# Side-chain swaps in a nanobody against a bacterial lipocalin

The target was a bacterial lipocalin from Owenweeksia hongkongensis.

Target sequence: MEHSSILNKILTALGSLMLLMGCSVNQPLETAKDVSLEKYQGVWYDIAHLPQKLQDDCRCVTAEYTLKDGFVEVFNTCYNKESGQVSTITGKATTSTESGDNSQLQVQFFWPFKGDYYIIKIEPNYSYAMVGAPDRESLWILCREPQPAAVKLKEYLNLAEELGFNTSNLVYTDQSCYNAKELK

Starting nanobody, numbered sequentially along the chain: QVQLVESVGGLVQPGDSLRLSCAASGPAELVRVMAWFRQVPGKEREFVSHIVHSGLTKYADSVEGRFTISRDSAKRTVYLQMNTLAPEDTAAYYCAALGKSGRNLNDPDSYASWGQGTLVTVSS

This is the structural model for those sequences.
């Protein structure tokens, strides 16, 4: 009887520990429905993102997507905040599921490393997108224009917070290079 | 796989203007970034200007305010409008295309394709 009681206490404690560890696991991340990679093509401006070591020194950040046979080519451009030095990097995005779900991709710039690229929200006219990872450690708000409409940005920030992303840590990318004055 | 054909340069007087063009052929993804470089004999190629697919431009300090890079995407052609030319602008001018990617777009070693160059001479 005492041996059985001790085992029950141990199992209860382990079960409680497992539940506490499970509480740190995020809910599954729902993604946009019926995403068209053809419509997703072209240039997107990075408006806001959760901190990324590779982006921390960048301003005037763009990503261009080109649909290829079996993958999406990614072409990213970075302008260094201090020096103005411009760099580019090319990568590949592929679907991470066999269902043909275009909203769940992985992006690879350097073999063998891949990052999750889940299209969480996309406007019907493909003017804004939210992209992130299921662990909520990566997030991008993308726009077809370098300066977003304030009401739309607020809508996207509210959704990101609702989904468990830490919006207080967002970095807002300086896109002022694309103001009419600088394009001249 | 990318071919770049530059316009003819010329001999001009100080204060004159000249416009160079460069027509690109090949896959569109290999000409997203196009640039102009120049070289005086005995010196390294010097960055002049670039234009990225998004339309953003960058200039060397020595030409900013005087030179303008532009692109006609339909014709796959990049232009360099050179105003207020001075003897120090005398050089062979080269059109370049990046190809896939580059770590520093001011560095000629980042560029995969090059035109043959065209001579611009500004009298002293």
């Amino acid at each position: 009887m005492e041996h059985s009681s001790i085992l029950n206490k141990i199992l209860t404690a382990l079960g409680s520990l497992m539940l506490l560890m499970g509480c740190s696991v995020n809910q599954p991340l729902e993604t946009a429905k019926d995403v068209s990679l053809e419509k997703y093509q072209g240039v997107w401006y990075d408006i806001a993102h959760l901190p990324q070591k590779l982006q921390d020194d960048c301003r005037c950040v763009t990503a261009e997507y080109t649909l290829k046979d079996g993958f999406v080519e990614v072409f990213n451009t970075c302008y260094n905040k201090e020096s103005g030095q411009v760099s580019t990097i090319t990568g590949k995005a592929t679907t991470s599921t066999e269902s043909g779900d275009n909203s769940q991709l992985q992006v690879q710039f350097f073999w063998p490393f891949k990052g999750d690229y889940y299209i969480i929200k996309i406007e019907p006219n493909y003017s804004y997108a939210m992209v992130g990872a299921p662990d909520r450690e990566s997030l991008w708000i993308l726009c077809r224009e370098p300066q977003p409409a304030a009401v739309k940005l607020k809508e996207y920030l509210n959704l990101a917070e609702e989904l468990g992303f830490n919006t207080s840590n967002l970095v807002y990318t300086d896109q002022s290079c694309y103001n009419a004055k600088e394009l001249k | 796989q990318v071919q770049l054909v530059e316009s003819v340069g010329g001999l001009v007087q100080p204060g004159d203007s000249l416009r160079l063009s460069c027509a690109a052929s090949g896959p569109a993804e290999l000409v997203r970034v196009m640039a102009w470089f120049r070289q005086v004999p005995g010196k390294e190629r010097e960055f002049v200007s670039h234009i990225v697919h998004s339309g953003l431009t960058k200039y060397a300090d020595s030409v900013e305010g005087r030179f303008t890079i532009s692109r006609d995407s339909a014709k796959r052609t990049v232009y360099l409008q050179m105003n207020t030319l001075a003897p120090e602008d005398t050089a062979a001018y080269y059109c370049a295309a990046l190809g896939k990617s580059g770590r520093n777009l001011n560095d000629p070693d980042s560029y995969a394709s090059w035109g043959q160059g065209t001579l611009v001479t500004v009298s002293s």

All structures and binding effects described here were computed, and none was measured experimentally.

## 1. L56F

L56F gave a large predicted loss. In the nanobody's CDR2, Leu56 had rested against the target's Tyr79, Cys177 and Tyr178, where a strand meets a helix. With phenylalanine, no reliable binding arrangement emerged. A rigid ring may have been too bulky for this spot, and the starting design remained the parent sequence.

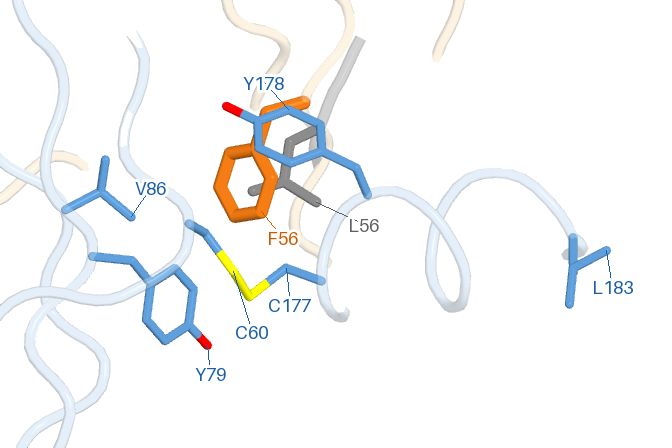
L56F is shown near target Tyr79, Cys177 and Tyr178, with the old side chain gray, the new one orange and target residues blue. Here and below, any dashes link polar atoms that lie close in one sampled model; some don't hold up in repeat predictions, and the text doesn't count them.

## 2. R103T

Predicted binding was reduced by R103T, in CDR3. Arginine and threonine both hydrogen-bonded to the target's Gln85 through their backbone, so the contacts did not explain the difference. Arg103 stayed.

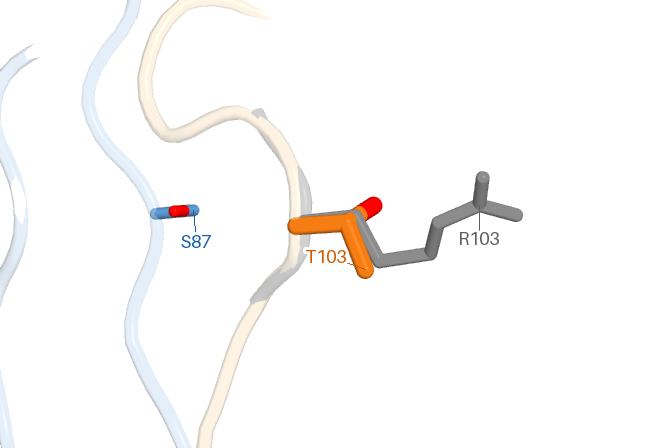
R103T is shown beside target Ser87.

## 3. V31M

The CDR1 swap V31M improved predicted binding. Neither side chain touched the target consistently, which suggested an indirect effect, perhaps on loop shape. Nanobody His53 gained a hydrogen bond to target Thr62 and contact with Phe75, although nanobody Glu29 also came close to the like charge of target Glu73. This candidate became the parent sequence.

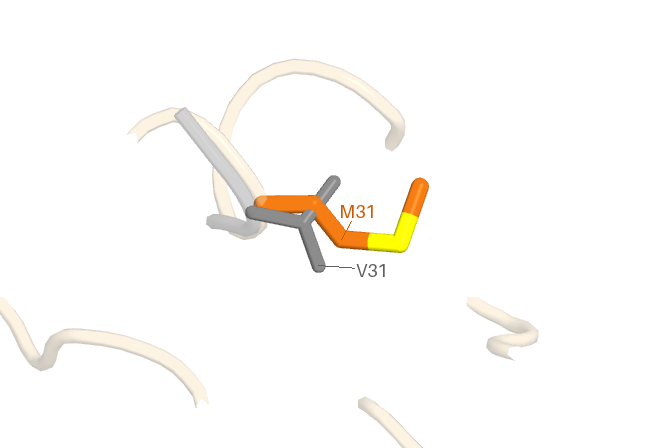
V31M is shown with no target residue near enough to draw.

## 4. N104L+L105I

Together, N104L+L105I in CDR3 were predicted to be very harmful. Leu104 still lay against target Gln85, as asparagine had. Leu105, however, had made a backbone-to-backbone hydrogen bond with target Val86 and nestled against Val86 and Thr88, whereas isoleucine kept only the packing on Val86.

Nanobody His50 gained a hydrogen bond to target Tyr79, but His53 lost its bonds to target Thr62 and Thr77, and nanobody Leu98 left target Phe75. The loop may have sat less well along the target strand, though neither swap could be blamed individually. Both were dropped.

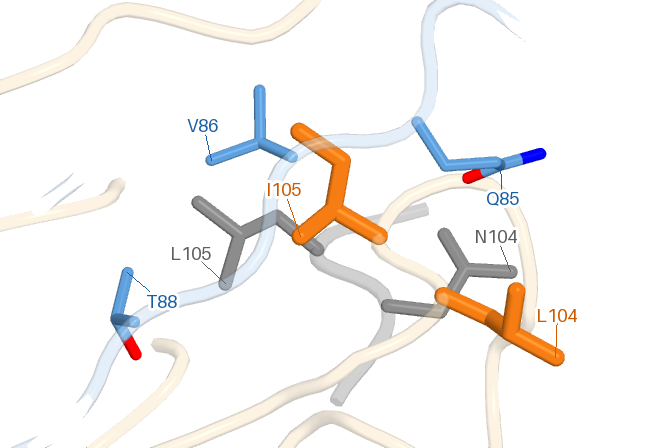
N104L+L105I is shown with target Gln85, Val86 and Thr88.

## 5. G102E

A large predicted loss followed G102E. The backbone of CDR3's Gly102 had paired with that of target Thr88 and also hydrogen-bonded to its side chain. Glutamate preserved only the backbone pairing, while the neighboring Lys100 and Arg103 lost their backbone bonds to target Thr90 and Gln85. A long, charged side chain probably disturbed this closely fitted stretch, and it was not adopted.

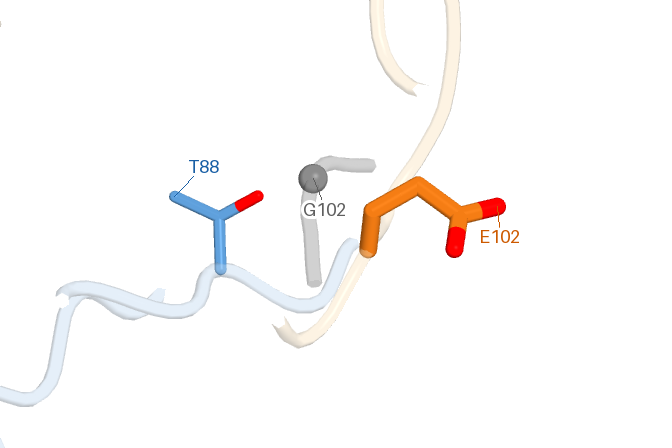
G102E is shown next to target Thr88.

## 6. S101T

S101T left predicted binding essentially unchanged. In the parent sequence, CDR3's Ser101 hydrogen-bonded to the backbone of target Thr90. Threonine, with its extra methyl group, leaned on target Ile89 instead. The two interactions may have been of similar value, and the parent sequence was retained.

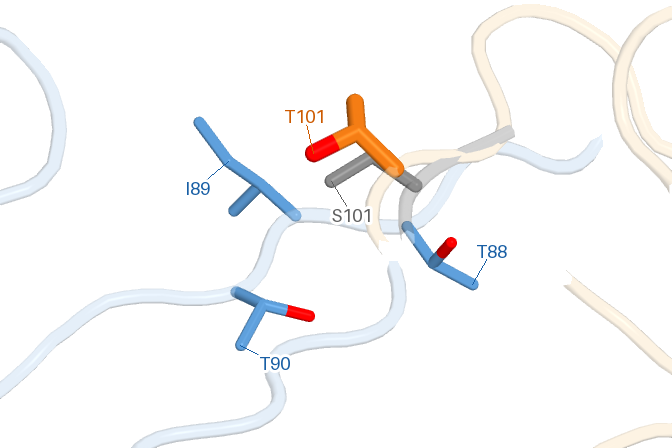
S101T is shown with target Thr88, Ile89 and Thr90.

## 7. L56Y

With L56Y, predicted binding was sharply reduced. Leucine's fit against target Tyr79, Cys177 and Tyr178 gave way to a complex that could not be modeled with confidence. Tyrosine thus behaved like phenylalanine despite its added hydroxyl, strengthening the inference that this CDR2 site accommodated rings poorly. Leu56 was kept.

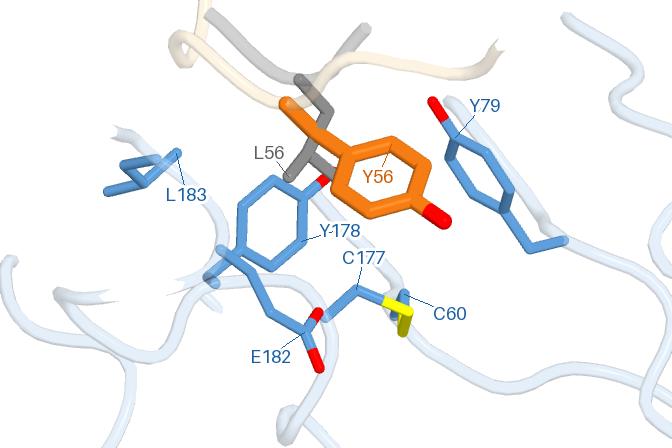
L56Y is shown among target residues including Tyr79, Cys177 and Tyr178.

## 8. K100L

K100L, in CDR3, was predicted to be harmful. The backbone hydrogen bond to target Thr90 survived, but nanobody Ser101 lost its bond to that residue's backbone, and His53 lost its bonds to target Thr62 and Thr77. New packing appeared between nanobody Leu56 and target Leu183, and between nanobody Ser101 and target Ile89. Lysine may have suited an exposed position better than a hydrophobic residue, although the contacts gave no direct explanation. The swap was discarded.

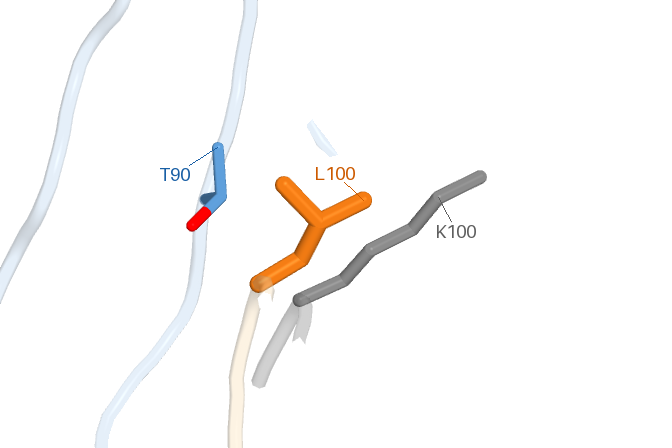
K100L is shown beside target Thr90.

## 9. N104H

The candidate carrying N104H showed a large predicted loss. Asn104 in CDR3 had sat against target Gln85, whereas histidine only grazed Gln85 and Val86. Nanobody Ser101 gained packing on target Thr88 and Ile89, and Glu29 moved away from target Glu73, but His53 again lost its bonds to target Thr62 and Thr77.

Both candidates that replaced Asn104 had now fared poorly in the predictions, suggesting that its compact, polar amide suited the position. The parent sequence stood.

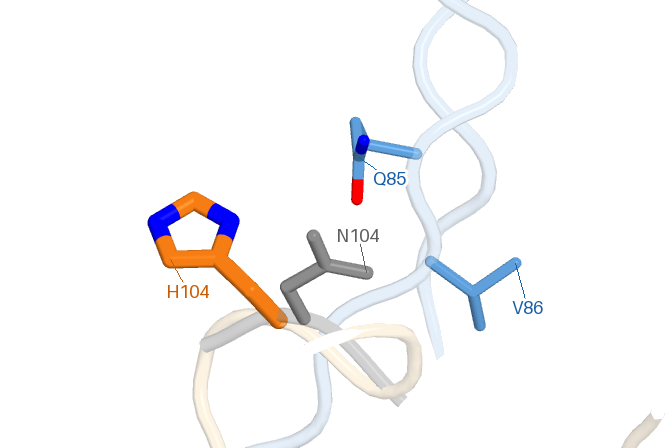
N104H is shown with target Gln85 and Val86.

## 10. L56K+S101D

L56K+S101D greatly reduced predicted binding. In CDR2, Lys56 still reached target Cys177 and Tyr178 but lacked leucine's contact with Tyr79. In CDR3, Asp101 kept serine's bond to the backbone of target Thr90, added one to its side chain and touched Ile89. Elsewhere, hydrogen bonds from nanobody Arg32 to target Thr66 and from nanobody His53 to target Glu64 disappeared.

Placing a charge on a largely hydrophobic patch at position 56 was a plausible cost, but neither swap was tested alone. Neither was carried forward.

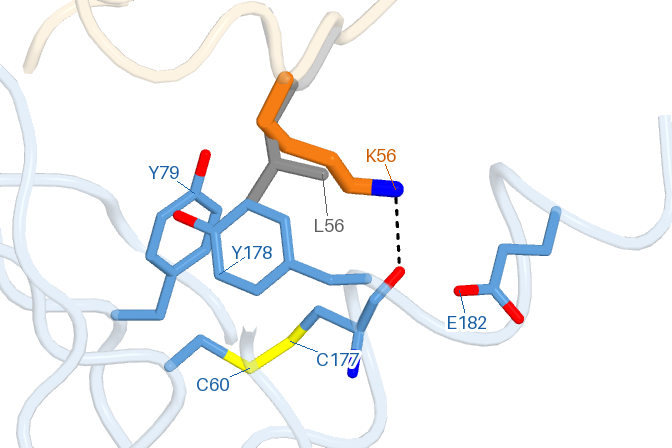
L56K is shown near target Tyr79, Cys177, Tyr178 and Glu182.

## 11. S101T+G102A

S101T+G102A produced a predicted gain. Thr101 kept serine's hydrogen bond to the backbone of target Thr90, while also bonding to its side chain and packing against Ile89. Ala102 preserved glycine's backbone bonds with target Thr88, and nanobody Lys100 gained a backbone bond to Thr88 as well. Meanwhile, nanobody His53 gave up its contacts with target Thr62, Phe75 and Thr77.

Since S101T alone had been predicted to be harmless, the gain appeared to need alanine, either by itself or in cooperation with threonine. A methyl group may have steadied CDR3 without the bulk and charge of glutamate. Both swaps joined V31M in the parent sequence.

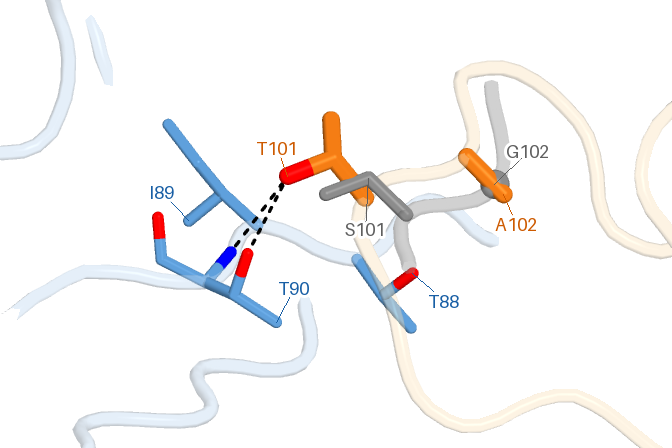
S101T+G102A is shown with target Thr88, Ile89 and Thr90.

## 12. A112D

A112D was predicted to be harmless, with no clear benefit. This CDR3 position had no lasting contact with the target as either alanine or aspartate, so the new charge probably had little to act on. Ala112 remained.

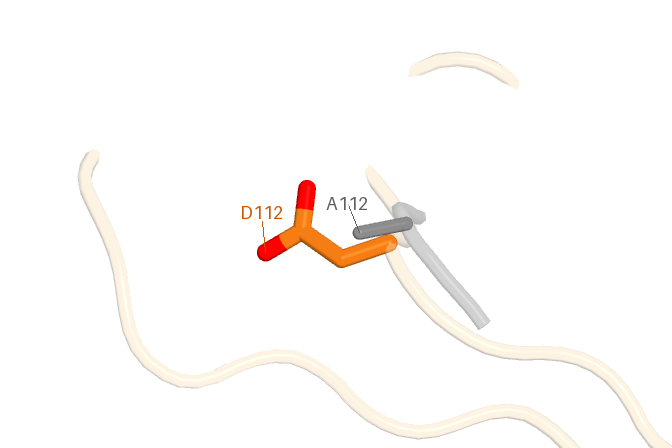
A112D is shown, with the target too distant to be drawn.

## 13. H53S

H53S, in CDR2, was predicted to be helpful. Histidine had both hydrogen-bonded to and pressed against target Glu64, and serine kept just the hydrogen bond. Nanobody Arg32 now packed against Glu64, while nanobody Ser54 gained a backbone bond to target Tyr45 and contact with Thr62.

Removing the ring probably let these neighbors settle closer to the target's sheet while a small hydroxyl preserved the polar link. This candidate became the new parent sequence.

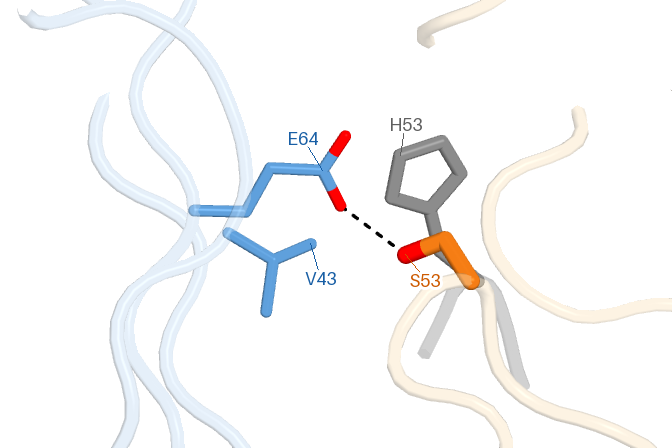
H53S is shown with target Val43 and Glu64.

## 14. N106D

Predicted binding was effectively unchanged by N106D. Neither asparagine nor aspartate at this CDR3 position engaged the target steadily, and their similar shapes may have left the loop undisturbed. The swap was not retained.

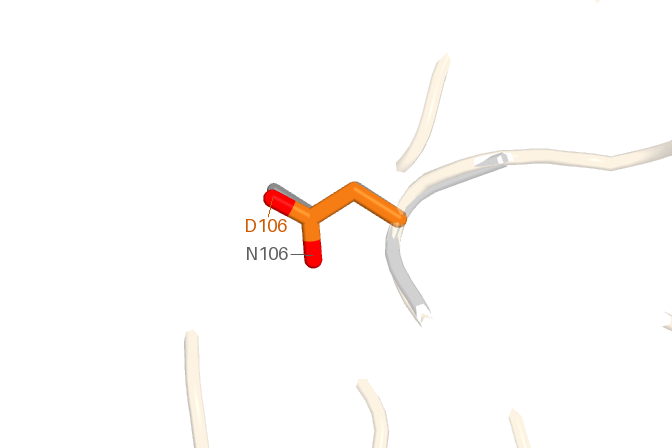
N106D is shown with no target residue within drawing range.

## 15. V52Y

V52Y brought a large predicted loss. CDR2's Val52 had only brushed target Thr77, whereas tyrosine packed against both Thr77 and Tyr79. At the same time, nanobody Ser54 lost its backbone bond to target Tyr45 and its contact with Thr62, and nanobody Leu56 lost contact with target Val86. The ring seemed to make its own contacts by displacing its neighbors, and Val52 stayed.

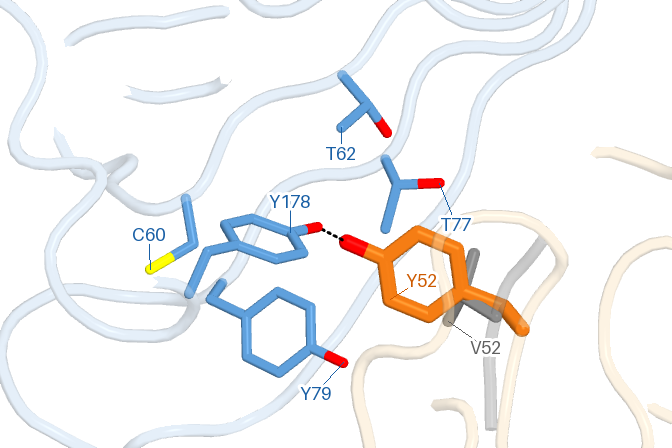
V52Y is shown among target Cys60, Thr62, Thr77, Tyr79 and Tyr178.

## 16. S54N+L105I

For S54N+L105I, predicted binding was about the same as for the parent sequence. In CDR2, Asn54 kept serine's packing on target Thr62 and Tyr178 and its hydrogen bond to Tyr178. It added bonds to target Thr62 and Tyr79 but lacked the backbone bond to Tyr45. In CDR3, Ile105 lost leucine's contact with target Thr88 while keeping both packing and backbone pairing with Val86.

The swaps may each have been harmless or may have offset one another. Isoleucine was evidently compatible with the Val86 pairing here, hinting that N104L mattered in the earlier loss with N104L+L105I. The parent sequence was kept.

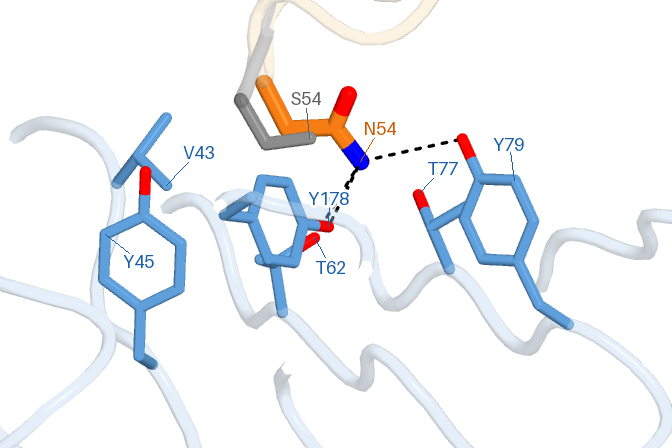
S54N is shown among target residues including Tyr45, Thr62, Tyr79 and Tyr178.

## The resulting design

The best design carried V31M+H53S+S101T+G102A. It showed a large predicted gain over the starting nanobody, and its interface was modeled with confidence.

Final sequence: QVQLVESVGGLVQPGDSLRLSCAASGPAELMRVMAWFRQVPGKEREFVSHIVSSGLTKYADSVEGRFTISRDSAKRTVYLQMNTLAPEDTAAYYCAALGKTARNLNDPDSYASWGQGTLVTVSS

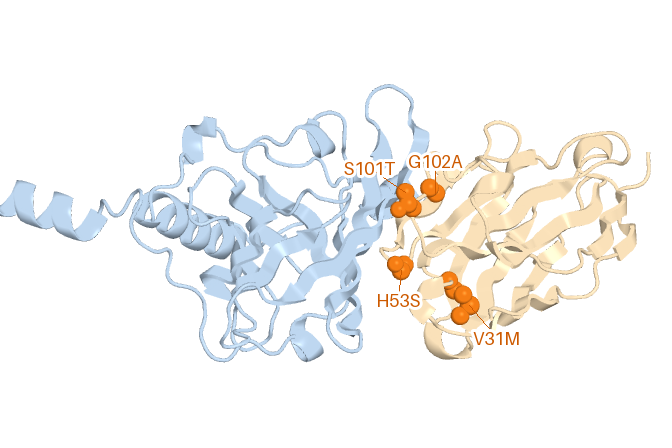
The final complex is shown with the target pale blue, the nanobody pale orange and the side chains that differ from the start as orange spheres.

## What the predictions favored against this target

The predictions favored a CDR3 lying closely along the target strand from Gln85 to Thr90, held by backbone bonds from nanobody Ala102 to target Thr88 and from nanobody Leu105 to target Val86. This stretch did best with a small residue at 102, threonine at 101, asparagine at 104 and an aliphatic side chain at 105. Lys100 and Arg103 were preferred to their tested replacements, for less obvious reasons.

In CDR2, the models favored leucine at 56 against target Tyr79, Val86, Cys177 and Tyr178, a compact residue at 52, and small polar residues at 53 and 54 to reach target Glu64 and Tyr178. In CDR1, Met31 appeared to help indirectly. Nanobody Glu29 and Arg32 formed salt bridges with target Lys68 and Glu73, respectively, though neither was varied.

The predictions argued most strongly against aromatic rings at nanobody positions 52 and 56, glutamate at 102 and replacing Asn104. They favored side chains that left the neighboring contacts intact over larger ones that added contacts at their neighbors' expense.